Designing a minibinder against a bacterial integron cassette protein

The site on this integron cassette protein poses a problem of mixed chemistry. Its strands expose aspartates and histidines, while the neighboring loops and helix offer nonpolar side chains and an arginine. A binder must cover the greasy parts while finding partners for the polar groups it buries.

The target sequence is: MNSKKPGASISPVEVVQIFGDGLQIRTHQGEFFLSYDDFPWFLDAPVGALRNVEEPAPGHFHWPELDVDLTDEMLAHPERFPLKSRL

The starting binder, a helical chain of 64 residues, is: SPSPYQWRFLENKVRKKMLEYMDDYGSEEDLVLALKQIARMIFPEFTEREVNAVVDKVARDIFN

Predicted complex (target, then binder):
């Protein structure tokens, strides 16, 4: 039995799939589609950067390579956050 | 209550954003108000008072 790489996937959040117009993620609240229209920081990001997501506090998500921070509320109600270009 | 790691994360994020945007607003006061609003939106684990205190502290560090 070969050992697994230590610490490789300790975050409950994960990127399920990446599409041409957005990315699908899974959290404890469910699955969300993050369109590039609503979340423009992800457009043209490398696949590895998009997949590298962490949860520094419950319901707070951070992409360290992109310096993007989102919350459960932003995933569920993107229309409530008019400063998207500056997050 | 937020951990020492979470406090450092908040302060580092605020500092990075303040330095990045320091010339984008008409005044320090406008920048500080905008960052308080942004940080309250993305750091639900902190109270409004806690967020505002960190933003004020970072502003003092950067702008004297």
């Amino acid at each position: 039995m070969n050992s697994k790489k230590p610490g490789a996937s300790i975050s409950p959040v994960e990127v399920v799939q990446i599409f041409g117009d957005g990315l699908q993620i899974r959290t404890h609240q469910g699955e969300f589609f993050l369109s590039y229209d609503d979340f423009p920081w992800f457009l043209d990001a490398p696949v590895g950067a998009l997949r590298n997501v962490e949860e520094p506090a419950p319901g707070h998500f951070h992409w360290p390579e992109l310096d993007v921070d989102l919350t459960d509320e932003m995933l569920a109600h993107p229309e409530r956050f008019p400063l998207k270009s500056r997050l | 209550s937020p951990s020492p790691y979470q406090w450092r994360f908040l302060e580092n994020k605020v500092r990075k954003k303040m330095l990045e945007y320091m010339d984008d607003y008409g005044s320090e006061e406008d920048l500080v108000l905008a960052l308080k609003q942004i940080a309250r939106m993305i750091f639900p684990e902190f109270t409004e008072r806690e967020v505002n205190a960190v933003v004020d502290k970072v502003a003092r560090d950067i702008f004297n």

Every structure and every change in binding described here comes from computation, not from experiment. Each step makes one or more substitutions in the parent, meaning the best design so far, and is compared with it.

1. What does Met41Ile do in the binder's second helix? It is predicted to impair binding severely. Met41 rests against the target's Phe81 and Leu83, whereas the variant cannot be placed on the target with confidence. Isoleucine is also nonpolar, but it is shorter and branches near the backbone, so it may lack the necessary reach.

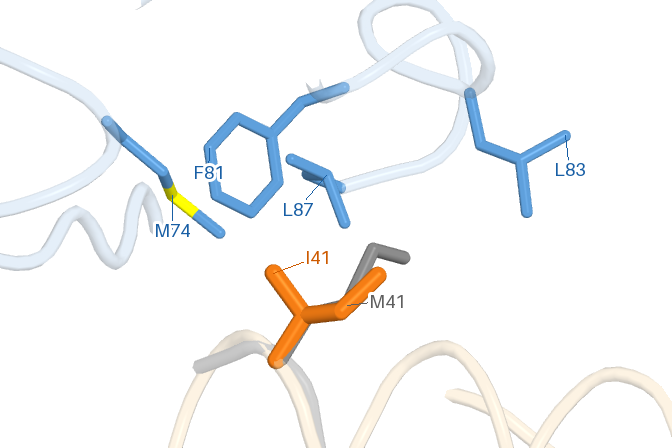
Met41Ile is overlaid on the parent's pose near Met74, Phe81, Leu83 and Leu87, with the old side chain gray, the new one orange and target residues blue. These views use one predicted model apiece and draw its polar contacts as dashes; the text goes by what most predictions agree on, which may be fewer bonds.

2. How does Asp24Ser, in the loop after the first helix, fare? It ranks far lower. Asp24 forms a salt bridge with the target's Arg86, and with serine no reliable pose emerges. A neutral hydroxyl is probably a poor replacement for a carboxylate facing arginine.

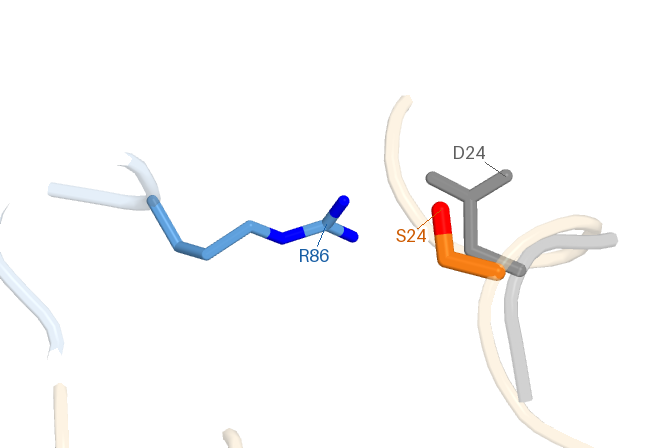
Asp24Ser is overlaid on the parent's pose beside the target's Arg86.

3. What follows from Lys16Arg in the first helix? The variant is predicted to bind better and becomes the parent. Lys16 both lies against the target's Asp67 and pairs with its charge; arginine keeps the salt bridge alone. Elsewhere, binder Tyr21 loses its hydrogen bond to the Arg86 backbone, and Met41 leaves Phe81. The contacts do not explain the gain, though arginine's flat guanidinium group may meet the carboxylate more favorably.

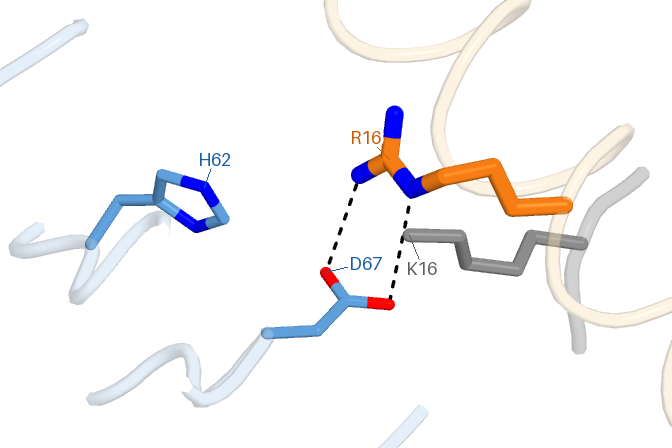
Lys16Arg is shown with the target's His62 and Asp67.

4. What is the effect of Pro44Ala, in the loop after the second helix? It is predicted to weaken binding greatly. Pro44 sits against the target's Thr71, and the alanine variant has no dependable placement. Proline's ring restricts the backbone as well as supplying surface, so it may hold this loop in shape.

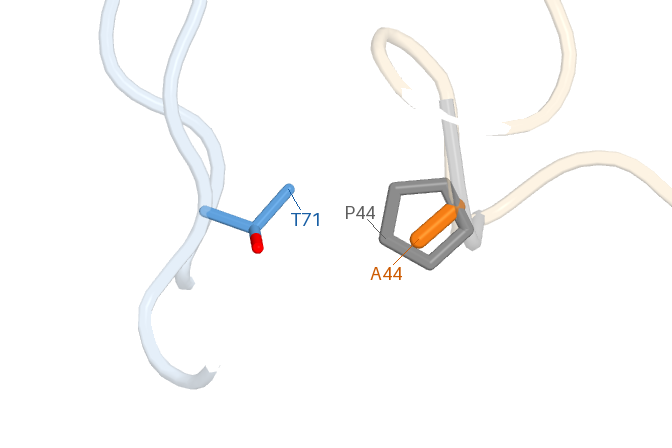
Pro44Ala is overlaid on the parent's pose next to the target's Thr71.

5. Where does Glu45Ile, in the same loop, rank? It falls below the parent. Glu45 touches the target's Ala57 and His60 and hydrogen-bonds to the histidine, while isoleucine makes no lasting contact. Binder Tyr21 gains packing and a backbone hydrogen bond with Arg86, and Tyr25 meets Leu87, but these apparently do not make up for the loss.

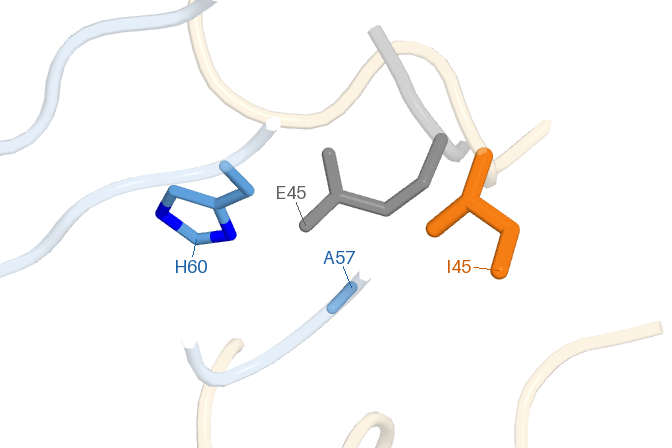
Glu45Ile is shown with the target's Ala57 and His60.

6. What happens with Lys13Tyr in the first helix? The variant is predicted to bind much worse. Lys13 lies against the target's Asp67 and Asp69, forms salt bridges with both and hydrogen-bonds to the Asp67 backbone. With tyrosine the pose becomes uncertain, plausibly because a neutral ring cannot offset the neighboring negative charges.

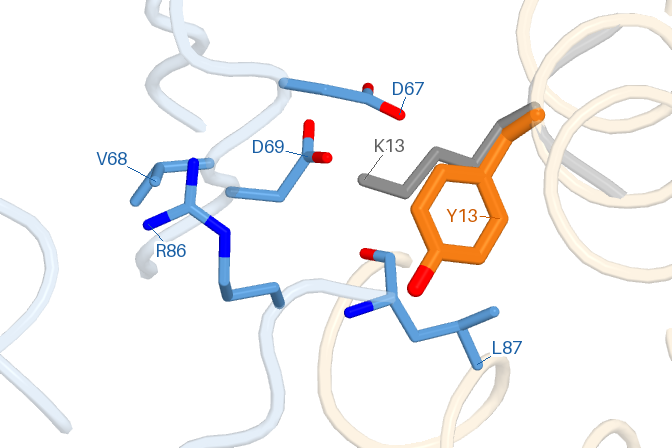
Lys13Tyr is overlaid on the parent's pose near the target's Asp67, Val68 and Asp69.

7. How do Ile38Tyr and Ile42Leu, both in the second helix, perform together? The pair is far inferior by the score. Tyr38 keeps isoleucine's contact with the target's Leu87 but not with Ser85, and Leu42 keeps Asp69 while adding Met74. Binder Met41 regains Phe81, and Lys17 loses a salt bridge to Asp67. These shifts do not clearly explain so large a drop, and neither substitution can be blamed alone.

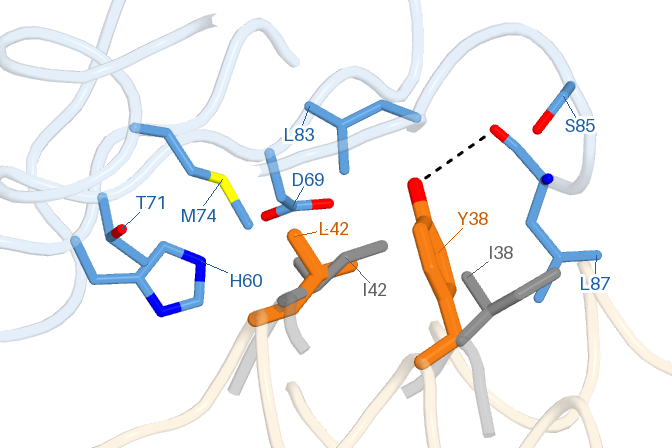
Ile38Tyr and Ile42Leu are shown with target residues including Asp69, Met74, Ser85 and Leu87.

8. What comes of combining Lys17Phe in the first helix with Ile38Thr in the second? Binding is predicted to be much weaker. In the parent, Lys17 pairs with the target's Asp67 and touches Leu87, while Ile38 rests on Ser85 and Leu87. The variant finds no convincing pose. Lost charge, lost nonpolar surface or both could be responsible.

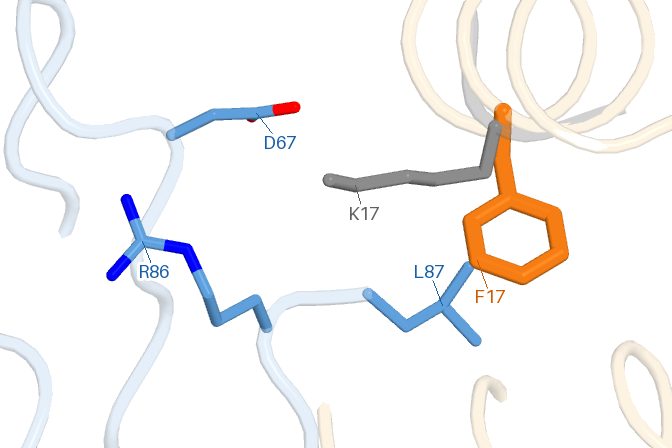
Lys17Phe is overlaid on the parent's pose near the target's Asp67, Arg86 and Leu87.

9. What does Ile42Val do in the second helix? It ranks about level with the parent, which is retained. Valine lies against the target's Asp69 just as isoleucine does, suggesting that the extra carbon of isoleucine contributes little here.

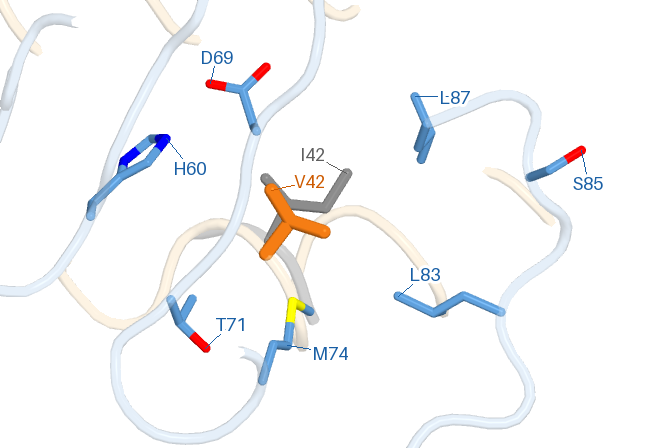
Ile42Val is shown with target residues including His60, Asp69, Thr71 and Met74.

10. How does Leu35Met, earlier in that helix, compare with the parent? It is predicted to bind far worse. Leu35 contacts the target's Leu87, and the methionine variant cannot be positioned reliably. Both side chains are nonpolar, so leucine's branched shape may matter, either against the target or within the binder's own fold.

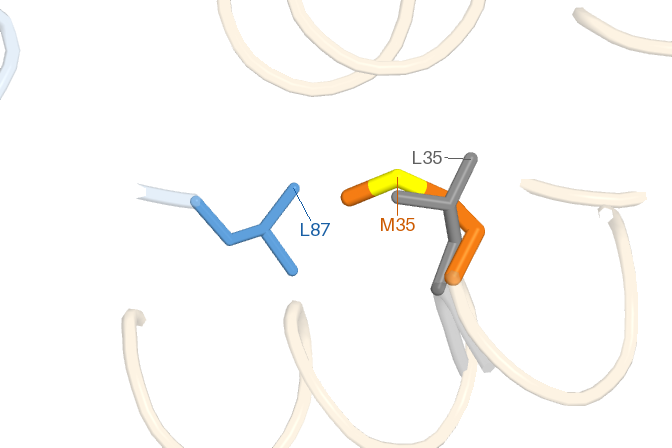
Leu35Met is overlaid on the parent's pose beside the target's Leu87.

11. What results from Ala39Met with Met41Gly in the second helix? This design ranks much lower. Ala39 has no persistent target contact, and in this parent Met41 only grazes the target's Thr71, Met74, Phe81 and Leu83. The variant's placement is uncertain. Glycine removes that side chain and tends to destabilize helices, while the added methionine may crowd the fold; their effects cannot be separated.

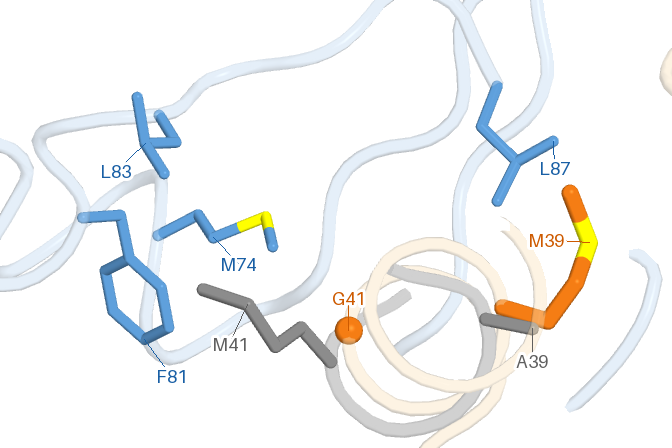
Ala39Met and Met41Gly are overlaid on the parent's pose near the target's Met74, Phe81, Leu83 and Leu87.

12. What is the outcome of Lys13Gly in the first helix? The substitution is predicted to impair binding heavily. Glycine has no side chain to replace lysine's links to the target's Asp67 and Asp69, and no trustworthy pose appears. Since large tyrosine and tiny glycine both rank far lower, the missing positive charge is the likeliest common cause.

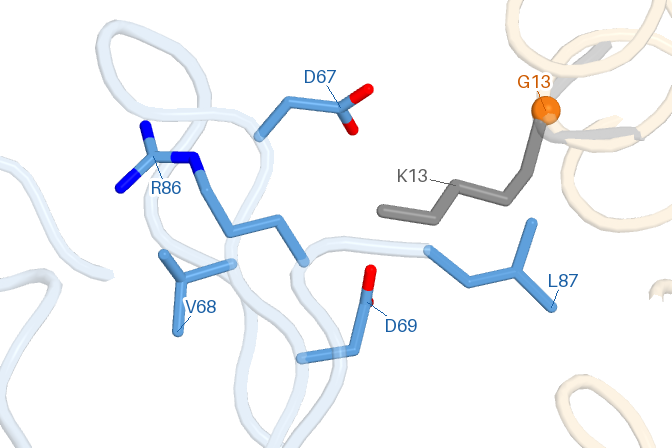
Lys13Gly is overlaid on the parent's pose near the target's Asp67, Val68 and Asp69.

13. How does the loop respond to Pro44Thr? The variant is greatly inferior by the score. Proline's contact with the target's Thr71 gives way to a poorly defined complex. Threonine is larger than alanine and fares similarly, which points toward proline's ring and backbone constraint more than simple bulk.

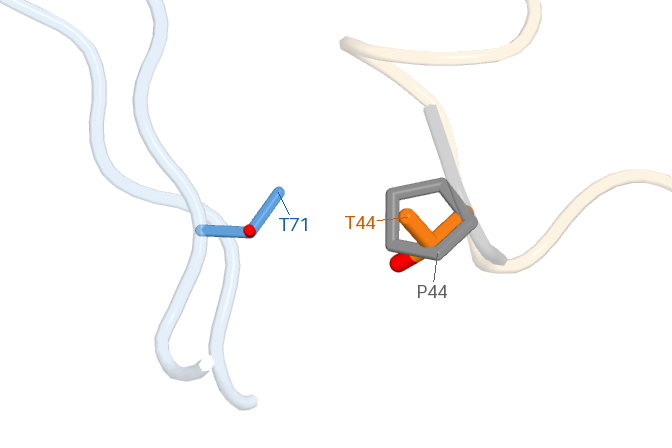
Pro44Thr is overlaid on the parent's pose next to the target's Thr71.

14. What do Phe9His in the first helix and Phe43Ser in the loop do together? They are predicted to weaken binding sharply. Phe9 covers the target's Pro56, His60 and His62, and Phe43 also leans on His60. The variant has no secure pose. Both replacements are more polar and probably cover these rings less well, but their individual costs are unknown.

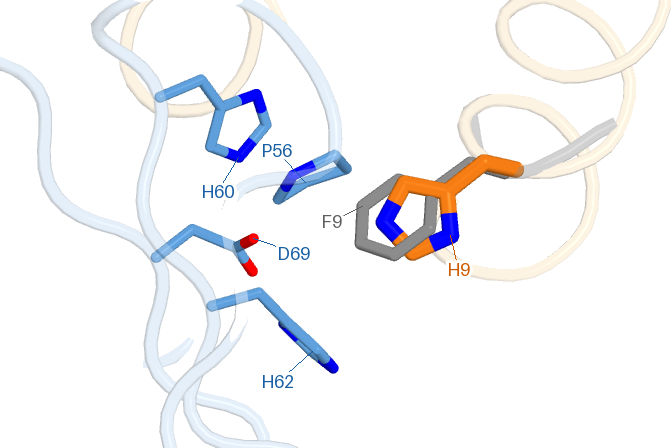
Phe9His is overlaid on the parent's pose near the target's Pro56, His60, His62 and Asp69.

15. Where does Phe43Trp, on its own, leave the design? It ranks far below the parent. Phe43 lies against the target's His60, whereas the tryptophan variant cannot be modelled in place with confidence. Being aromatic is apparently not enough, and the larger ring may not fit.

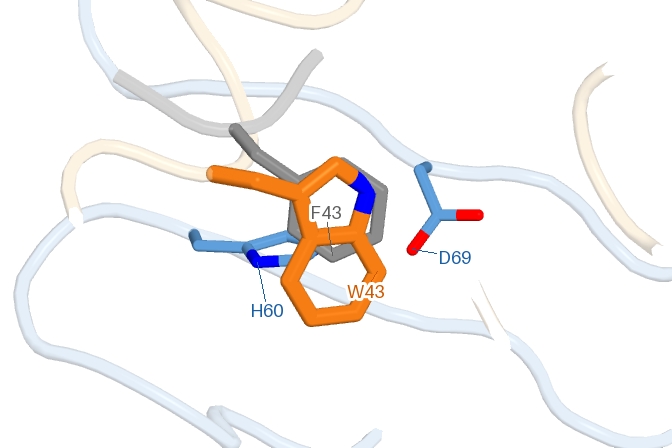
Phe43Trp is shown with the target's His60 and Asp69.

16. What does Glu45Gly do in this loop? Much worse binding is predicted. Glycine gives up glutamate's contacts with the target's Ala57 and His60, including the hydrogen bond. Binder Gln6 also loses its hydrogen bond to the Pro56 backbone, although Met41 regains Phe81. As with isoleucine, His60 loses a polar partner, and added loop flexibility may explain the steeper fall.

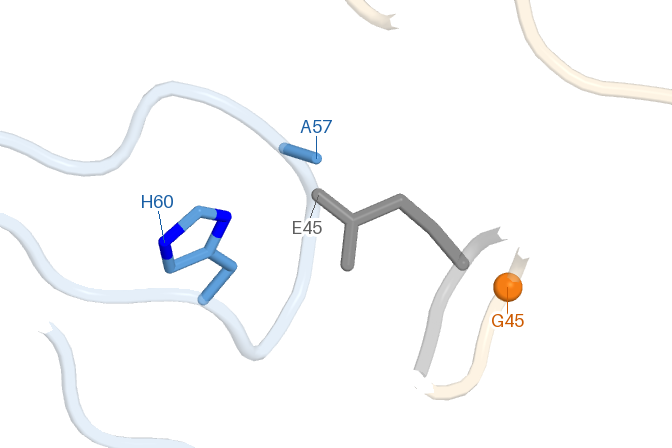
Glu45Gly is shown with the target's Ala57 and His60.

17. How does Tyr5Trp in the first helix fare alongside Glu45Lys? The combination is predicted to impair binding greatly. Tyr5 rests on the target's Pro56 and Glu45 engages Ala57 and His60, but the variant settles into no clear pose. Reversing the charge at 45 could suffice, given the other replacements there, so the effect of Trp5 remains unknown.

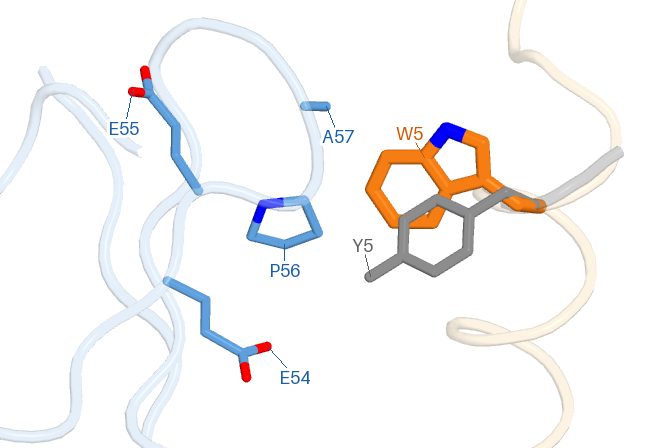
Tyr5Trp is overlaid on the parent's pose near the target's Glu54, Glu55, Pro56 and Ala57.

18. What comes of Ile38Leu in the second helix with Asn52Asp in the third? The pair is predicted to improve binding, and both substitutions pass into the new parent. Leu38 keeps contact with the target's Leu87 but not Ser85, and neither residue at 52 steadily touches the target. Binder Met41 now lies against Met74 and Phe81, while Lys17 loses its salt bridge to Asp67. Leucine may seat the helix better, or aspartate may act through the binder's fold or overall charge; neither can be credited alone.

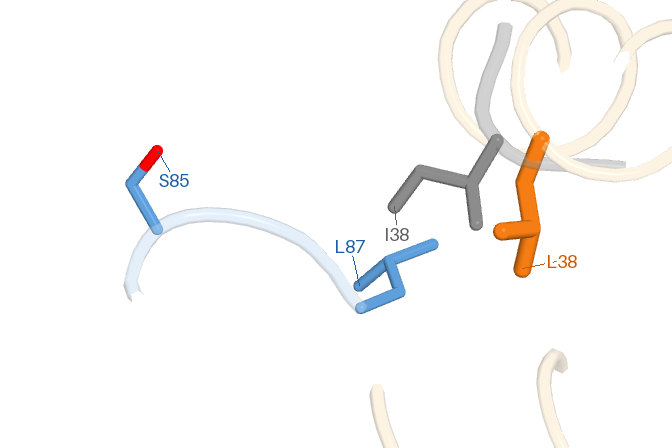
Ile38Leu is shown with the target's Ser85 and Leu87.

19. What does Lys13Tyr do in this parent? It ranks far lower. Lys13 still forms salt bridges with the target's Asp67 and Asp69 and a hydrogen bond to the Asp67 backbone, and tyrosine again leaves the pose unresolved. The apparent need for a positive charge persists in this background.

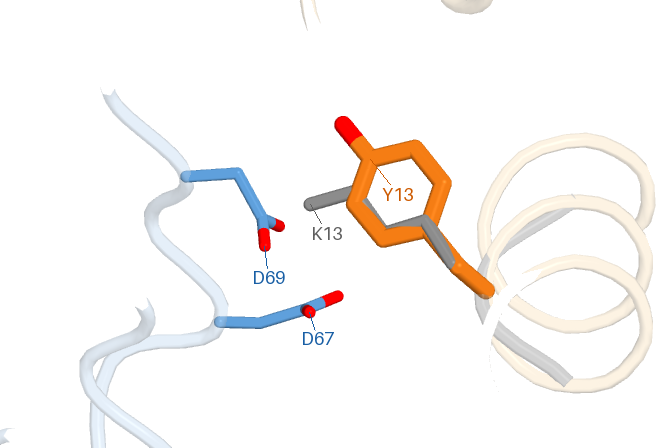
Lys13Tyr is overlaid on the parent's pose beside the target's Asp67 and Asp69.

The best design comes from step 18 and carries Lys16Arg, Ile38Leu and Asn52Asp. It is predicted to bind far better than the starting design, with a confidently modelled interface.

Its sequence is: SPSPYQWRFLENKVRRKMLEYMDDYGSEEDLVLALKQLARMIFPEFTEREVDAVVDKVARDIFN

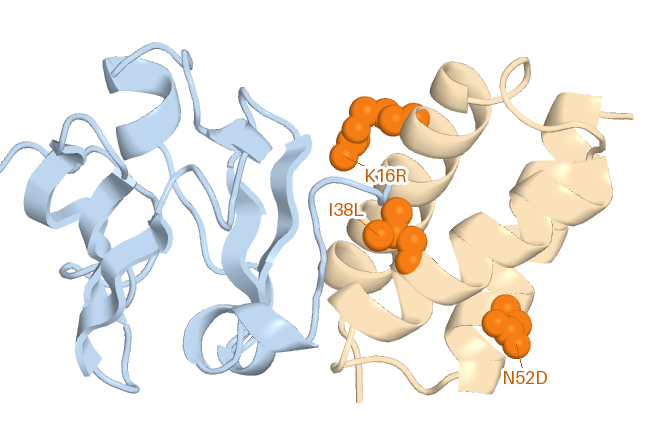
The final complex is shown with the target pale blue, the binder pale orange and the side chains that differ from the start as orange spheres.

For this target, the predictions favor positive charge from the first helix against the acidic strand: binder Lys13 facing Asp67 and Asp69, and arginine over lysine at 16 facing Asp67. Around the target's Pro56, His60 and His62, the best design uses Tyr5, Phe9 and Phe43 as aromatic cover, with hydrogen bonds from Gln6 to the Pro56 backbone and from Glu45 and the Ile42 backbone to His60. Proline is favored at binder position 44, against Thr71.

The nonpolar patch appears to want particular shapes. Binder Met41 reaches the target's Met74 and Phe81, while Leu35, Leu38 and Tyr21 gather around Leu87. Position 42 accepts isoleucine or valine. Asp24 also seems worth keeping, although its initial salt bridge to Arg86 is not among the final contacts.

The predictions argue against removing the charge at 13, the carboxylate at 45 or the proline at 44. They also warn against assuming that similar side chains are interchangeable, since isoleucine at 41, methionine at 35 and tryptophan at 43 each carry a large predicted cost.